Designing a minibinder against PadR

A tyrosine on one helix of PadR, a negative transcription regulator from the Terrabacteria group, lies amid a site of aromatic rings, charged side chains and loop backbone. Facing it is a 90-residue minibinder. Every structure here is computed, and each effect on binding is judged from the modelled interface rather than measured.

Target sequence: MAVTTLGYALLSLLAVKSYTGYDLGRLMRSPISVFWEARYSQIYPELSRLESQGLVTYQAVTQHDFPDKKIYTITDDGRALLRIWATEPVDPPVIRDELVIKAYSLWMVDPEPAQELFRYHEQYHLAKLQQYEEVQRDLEASPEALNDPTSPTFAQYIILQRDLGFEREYAVWCHWVVERLEQTMRFSSPPIN

Starting binder: GELFEALLYAFKYGQSEDVYKMYELAVAKYGNGEDEEDREKVNKIRDLMLEYVDKFDEEEDSEDEEEFYRLVFKINKEFREKIKKVVGEN

Modelled complex:
């Protein structure tokens, strides 16, 4: 009967505003500001469990041609539980990255295909960084995001700083690898004289 | 019994949350119960729910809420018939 991490993620979103399961799925799959990815098949059972535990309630809304949709709202019990959980200790994440594994074997391959691989990932992370920088500019226009630690937009700004740092550093690493490989290619030819 | 019928009802008239709720209750009641016939039905339904999850999650790319509900409603009708066959067998 313990609330899962997905359950707390849903409570965190519902603490801001009431949402349908569809809305929550879209929020959790957004390429921008995603803090916990989940599929609809995970979200809907979790909402049912939270409701059974009295942590959320719902209001049924009649739809033409479809079954009623449910608009979920966090309860006082849900808020109380979230407040306690938000400062509970958590272990650092274990990160696994296939590109790092590939990097370990680059000594075995031609440098040109390796450069192409890392240029692709550099471009990917630069594109993600640009998307997050647009969100950052929007949030920095809000005094609440910058200056009000009791505002949900302040929390969004804090999380965004982590995402910006990650994408920026990843792109820097990819670029550095490309440049290091380029330098070795330039010096691989024996001197004429 | 009654939780299998509640599951069929949820597929026909309920929301996706109701479908998953009834499925979890049916598994909890019948999956480890003494009735072998009910355990076998739960095993077959579990297999069908794996297919349902895959089809249901394909709609994650829907940007239109009405289109999302239309597709989910269609999927629910399909799987109601499949599960109805399992529940009515034996």
């Amino acid at each position: 009967m313990a609330v899962t991490t997905l359950g707390y993620a849903l409570l965190s979103l519902l603490a801001v505003k009431s949402y349908t399961g569809y809305d929550l799925g879209r929020l959790m799959r957004s390429p921008i500001s995603v803090f916990w990815e989940a599929r609809y098949s995970q979200i809907y059972p979790e909402l049912s469990r939270l409701e059974s535990q009295g942590l959320v309630t719902y209001q049924a809304v009649t739809q033409h041609d479809f079954p009623d949709k449910k608009i979920y709202t966090i309860t006082d019990d849900g808020r109380a539980l979230l407040r306690i959980w938000a400062t509970e200790p958590v272990d650092p994440p274990v990160i696994r990255d296939e590109l790092v594994i590939k990097a370990y074997s680059l000594w075995m391959v031609d440098p040109e295909p390796a450069q192409e691989l890392f240029r692709y990932h550099e471009q990917y992370h630069l594109a993600k960084l640009q998307q997050y920088e647009e969100v950052q500019r929007d949030l920095e226009a809000s005094p609440e995001a910058l200056n009000d630690p009791t505002s949900p937009t302040f929390a969004q700004y804090i999380i965004l700083q982590r995402d910006l740092g990650f994408e920026r550093e990843y792109a820097v690493w990819c670029h550095w690898v490309v440049e290091r490989l380029e330098q070795t290619m330039r010096f691989s030819s024996p001197p004429i004289n | 019994g009654e939780l299998f019928e509640a599951l069929l009802y949820a597929f026909k008239y309920g929301q996706s949350e109701d479908v998953y709720k009834m499925y979890e209750l049916a598994v909890a009641k019948y999956g480890n119960g003494e009735d072998e016939e009910d355990r076998e039905k739960v095993n077959k339904i579990r297999d069908l729910m794996l297919e349902y999850v895959d089809k249901f999650d394909e709609e994650e790319d829907s940007e239109d809420e009405e289109e999302f509900y239309r597709l989910v409603f269609k999927i629910n009708k399909e799987f109601r018939e499949k599960i109805k066959k399992v529940v009515g067998e034996n």

Each variant is compared with its parent, the best design up to that point, and all changes are in the binder.

1. What does V53G, in helix 3, do to binding? Prediction: The change is predicted to be very helpful, and it is carried forward. Valine rests against target S41, which glycine only grazes. Binder D57 and S62 gain hydrogen bonds to target Y40 and R26, respectively, though binder Q15 and F56 lose some packing. Removing the side chain may let the helix settle closer.

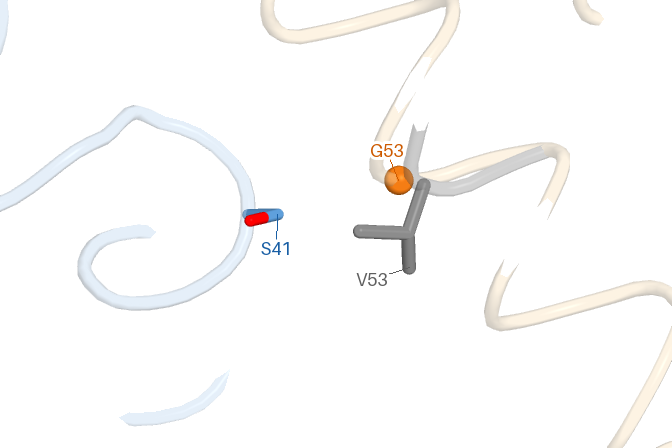
V53G beside target S41, with the old side chain gray, the new one orange and target residues blue. Dashes in these pictures mark polar contacts in a single prediction; only those that persist from model to model count as bonds in the text.

2. How does S16P, in helix 2, fare? Prediction: Predicted binding is stronger, so P16 joins the parent. Both serine and proline lie against target Y44. Proline may stiffen the start of the helix, but the contacts do not explain the gain: binder F56 loses packing, and binder D57 loses its salt bridge to target R39.

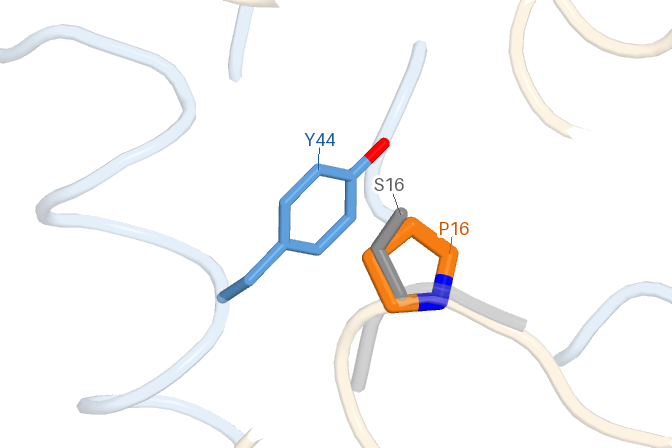
S16P beside target Y44.

3. What follows from F68D, in helix 4? Prediction: It is predicted to be very harmful, and F68 stays. The phenylalanine nestles against target Y22 and Y40, whereas the aspartate variant cannot be placed reliably on the target. A small, charged group is probably a poor partner for these aromatic rings.

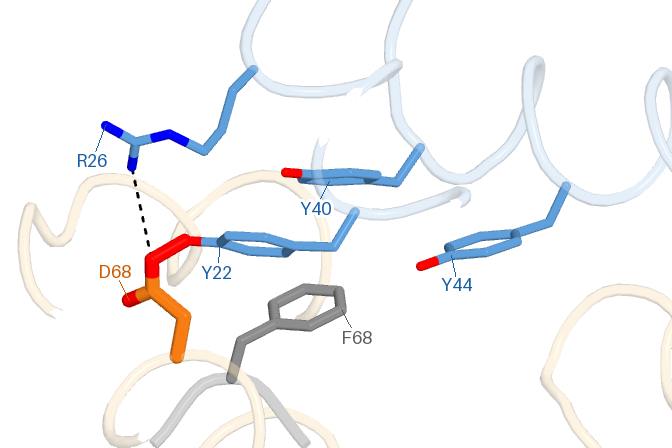
F68D with target Y22, R26, Y40 and Y44.

4. Does S62G, in the loop after helix 3, alter binding? Prediction: Predicted binding is about the same, and the parent stands. Serine's backbone hydrogen bonds to target Y22 and R26 give way to a faint contact with R26. Binder D61 now leans on that arginine, perhaps compensating.

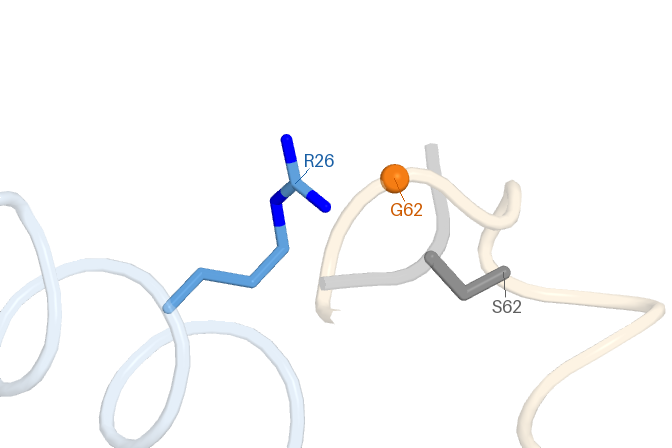
S62G beside target R26.

5. What is the effect of Q15H, in the loop before helix 2? Prediction: It is predicted to diminish binding and is dropped. Glutamine hydrogen-bonds to the backbone of target P67 and D68. Histidine bonds to the backbone of target D68 and K69 and lies along P67 through K70. The flexible amide may suit this backbone better, despite the ring's added packing.

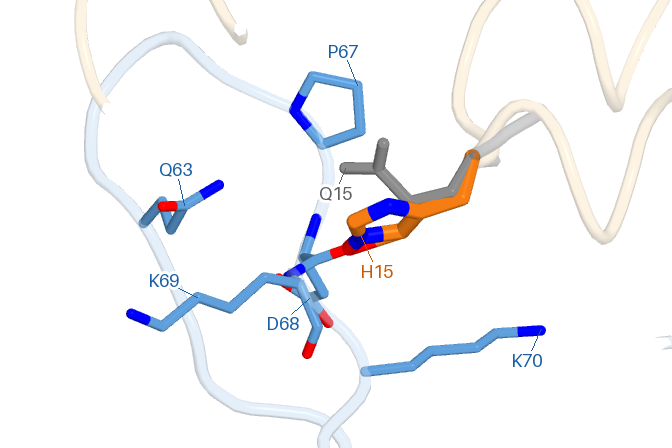
Q15H with target Q63 and P67 through K70.

6. How does D18S, in helix 2, compare with the parent? Prediction: Predicted binding is weaker, so D18 remains. A salt bridge to target K70 becomes a hydrogen bond, and binder E17 loses its hydrogen bond to target Y72. The negative charge seems to matter beside this lysine.

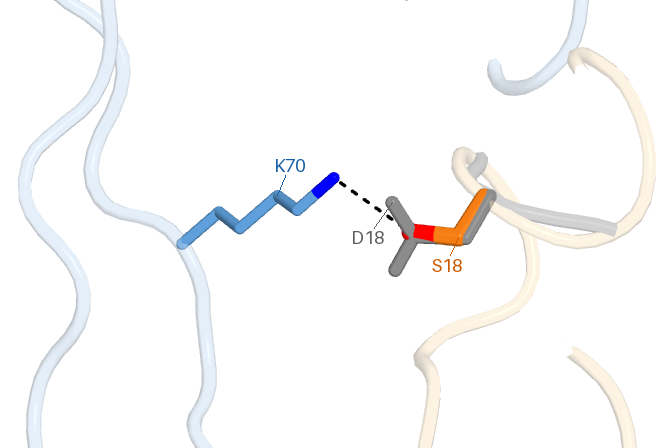
D18S beside target K70.

7. What happens with F56L/E59L, both in helix 3? Prediction: The pair is predicted to boost binding, and both changes are kept. Position 56 only skims target Y40 and Y44, before and after. L59 brushes target Y40, where glutamate has no lasting contact. Binder D57 regains its salt bridge to target R39 and meets S41, binder F68 reaches target Y44, and binder Y69 leaves target F66. The benefit may come through these neighbours, and neither change can be credited alone.

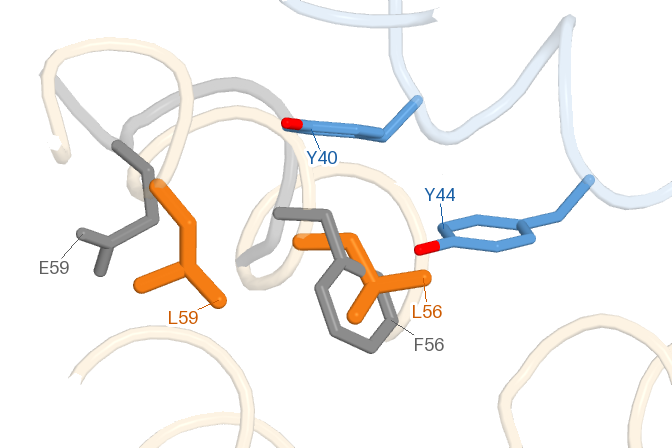
F56L/E59L with target Y40 and Y44.

8. What does E24F, in helix 2, do? Prediction: It is predicted to be harmless, but brings no gain and is not kept. The salt bridge to target R49 is traded for ring packing against P45 and R49, while the backbone of binder K21 bonds to target S48. The gains and the loss may cancel.

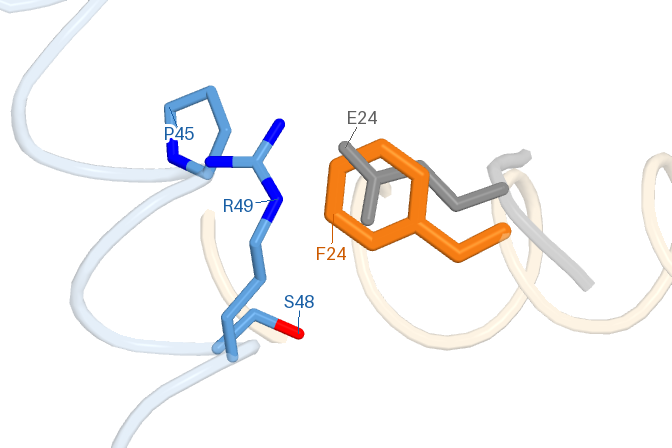
E24F with target P45, S48 and R49.

9. Does D64A, in the loop before helix 4, make a difference? Prediction: Predicted binding is essentially unchanged, and the parent stays. Aspartate and alanine alike only graze target Y22, suggesting that the acid contributes little to the interface.

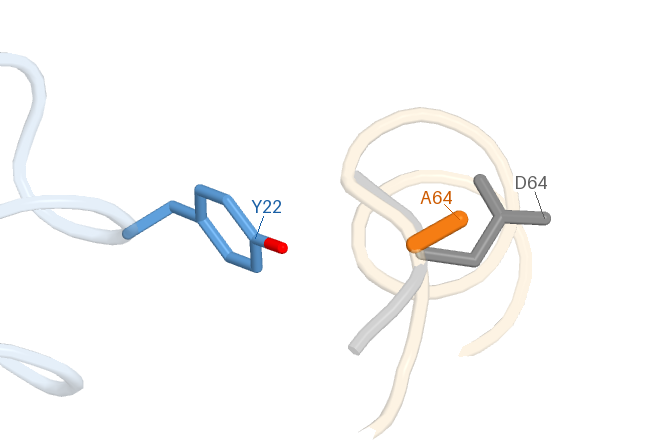
D64A beside target Y22.

10. What about D64R, which reverses the charge there? Prediction: This change is predicted to be neutral and is set aside. Arginine has the same marginal contact with target Y22, and binder E60 comes away from target Y40. The position appears indifferent to charge.

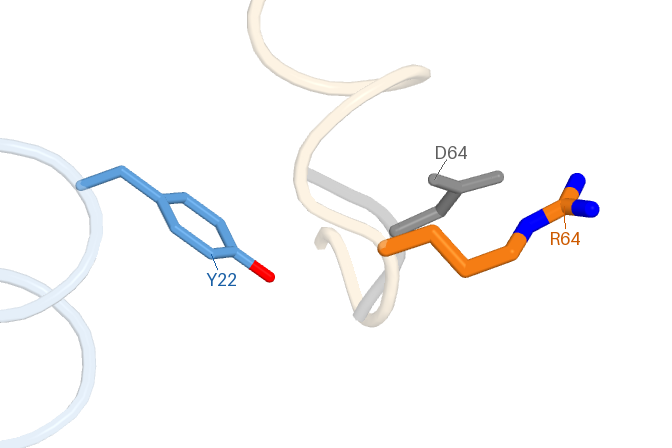
D64R beside target Y22.

11. How does the loop respond to S62T/D64S? Prediction: Predicted binding holds about level, and neither change is kept. Threonine preserves the backbone hydrogen bonds to target Y22 and R26, and position 64 stays peripheral. Binder E63 and E65 add hydrogen bonds to target Y22 and T20, respectively, while binder E60 loses its packing with target Y40. Extra bonds need not bring a net gain.

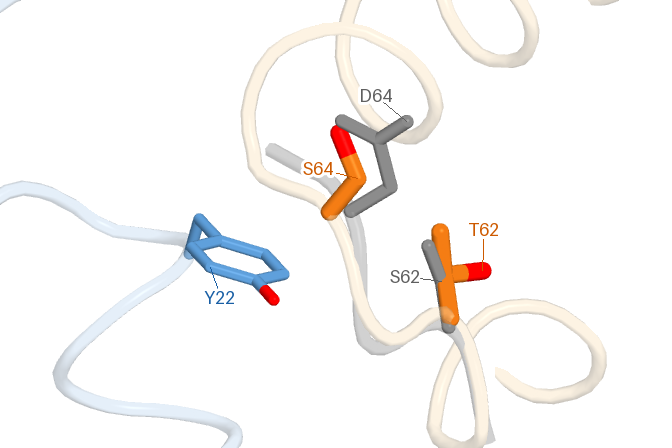
S62T/D64S beside target Y22.

12. What comes of F68Y, in helix 4? Prediction: The added hydroxyl is predicted to be harmless, with no advantage, so F68 remains. The ring still sits against target Y22 and Y40, and a hydrogen bond replaces its packing with Y44. Taken with F68D, this suggests that the ring is the important feature.

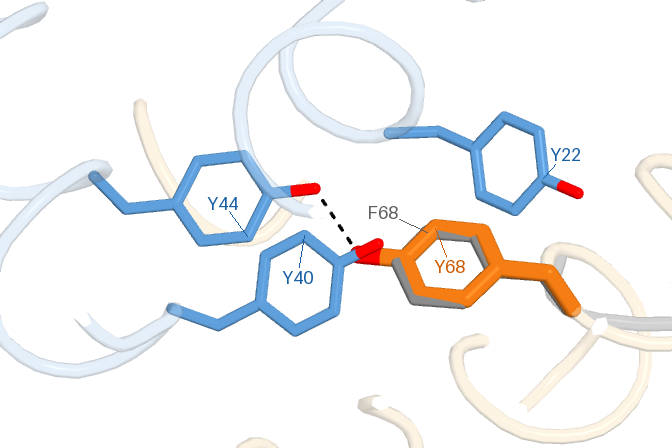
F68Y with target Y22, Y40 and Y44.

13. How does Y20W/G53K, in helices 2 and 3, fare? Prediction: The pair is predicted to be harmful and is dropped. Tryptophan keeps tyrosine's contacts with target Y44 and P45, and both new side chains press on S41. Crowding there would fit the V53G result, but this variant does not separate the two changes.

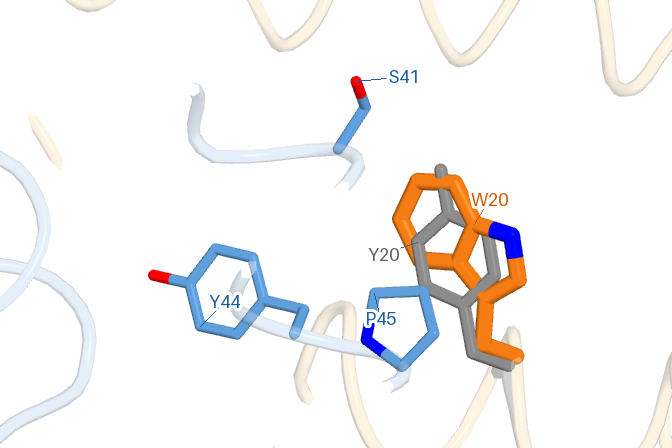
Y20W with target S41, Y44 and P45.

14. What is the effect of F73L, in helix 4? Prediction: Predicted binding is much the same, and F73 stays. Phenylalanine covers target F66 and P67, while leucine reaches only P67. Binder E66 and Y69 pick up contact with target F66, possibly making up the difference.

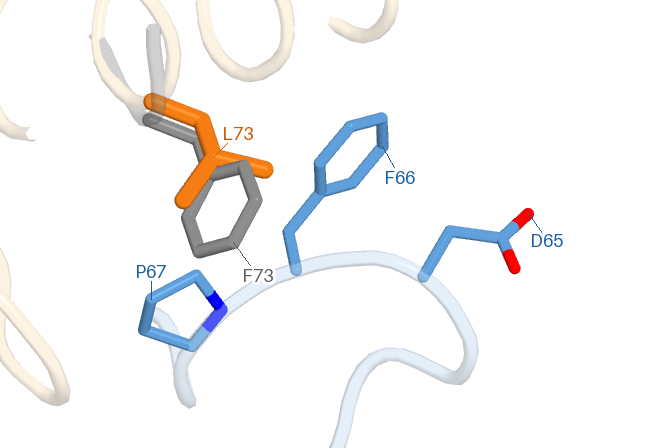
F73L with target D65, F66 and P67.

15. Does Y20F, in helix 2, shift binding? Prediction: It is predicted to be neutral, leaving the parent in place. Either ring lies against target Y44 and P45, so the hydroxyl appears dispensable.

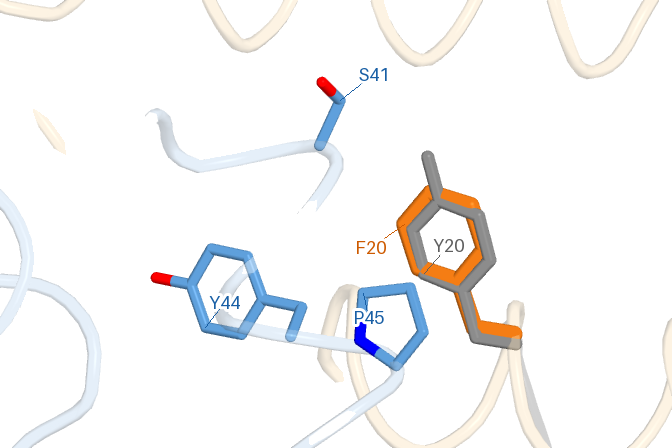
Y20F with target S41, Y44 and P45.

16. What happens with E17F, in helix 2? Prediction: Predicted binding is far weaker, and E17 is retained. Glutamate fits against target Y44, K70 and Y72 and hydrogen-bonds to Y72, whereas phenylalanine meets only S48. Binder Q15 also loses its bond to target P67, and binder E24 its salt bridge to target R49. The bulky ring probably cannot occupy this polar niche and unsettles the surrounding interface.

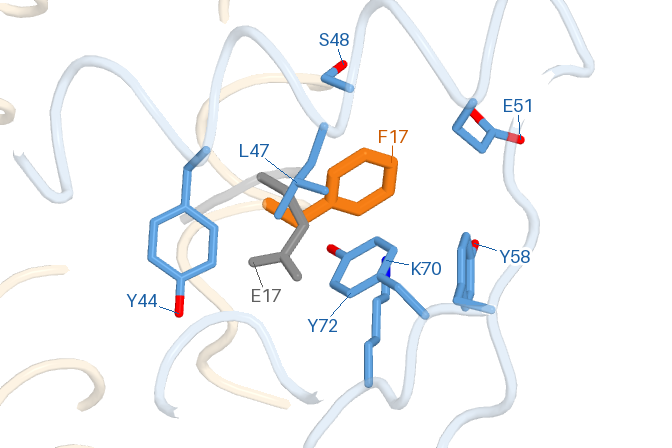
E17F with target residues including Y44, S48, K70 and Y72.

17. What does E60W, in helix 3, do? Prediction: It is predicted to leave binding about as it is, and is not kept. Tryptophan retains the backbone hydrogen bond to target R29 and packing with R29 and R39, but gives up Y40 and the R39 salt bridge. Binder D57 also loses its bridge to that arginine. New bonds from binder S62 and E63 to target R29 may offset the losses.

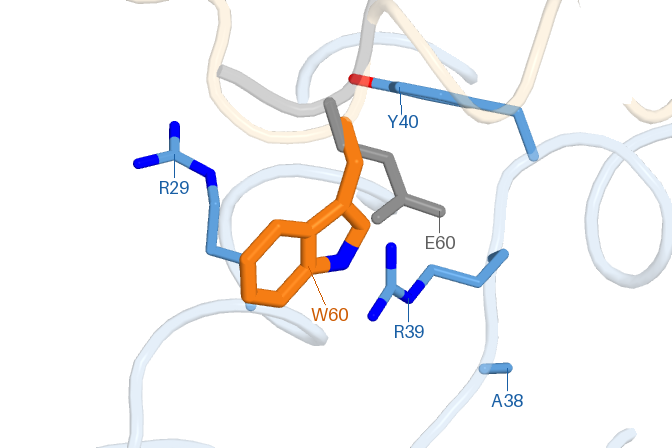
E60W with target R29, A38, R39 and Y40.

The best design overall carries S16P/V53G/F56L/E59L. Its interface is modelled with confidence, and its predicted binding is far stronger than that of the starting binder.

Final binder: GELFEALLYAFKYGQPEDVYKMYELAVAKYGNGEDEEDREKVNKIRDLMLEYGDKLDELEDSEDEEEFYRLVFKINKEFREKIKKVVGEN

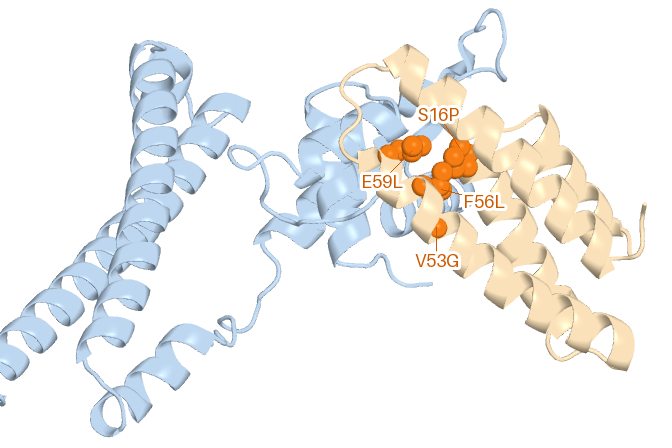
The whole final complex, with the target pale blue, the binder pale orange and side chains that differ from the start as orange spheres.

Against PadR, the predictions favor an aromatic ring at binder position 68, either phenylalanine or tyrosine, facing target Y22, Y40 and Y44. They also favor a polar cluster on the binder: glutamine at 15 for the backbone of target P67 and D68, glutamate at 17 for target Y72, and aspartate at 18 for target K70. Glycine is preferred at binder position 53, opposite target S41, along with proline at 16 against target Y44 and the leucines at 56 and 59, tested only as a pair.

The modelled interface tolerates the substitutions tried at binder positions 24, 60, 62, 64 and 73, as well as phenylalanine at 20. The predictions argue against aspartate at 68 and phenylalanine at 17 most strongly, and also against histidine at 15, serine at 18, and larger side chains at 20 and 53 together.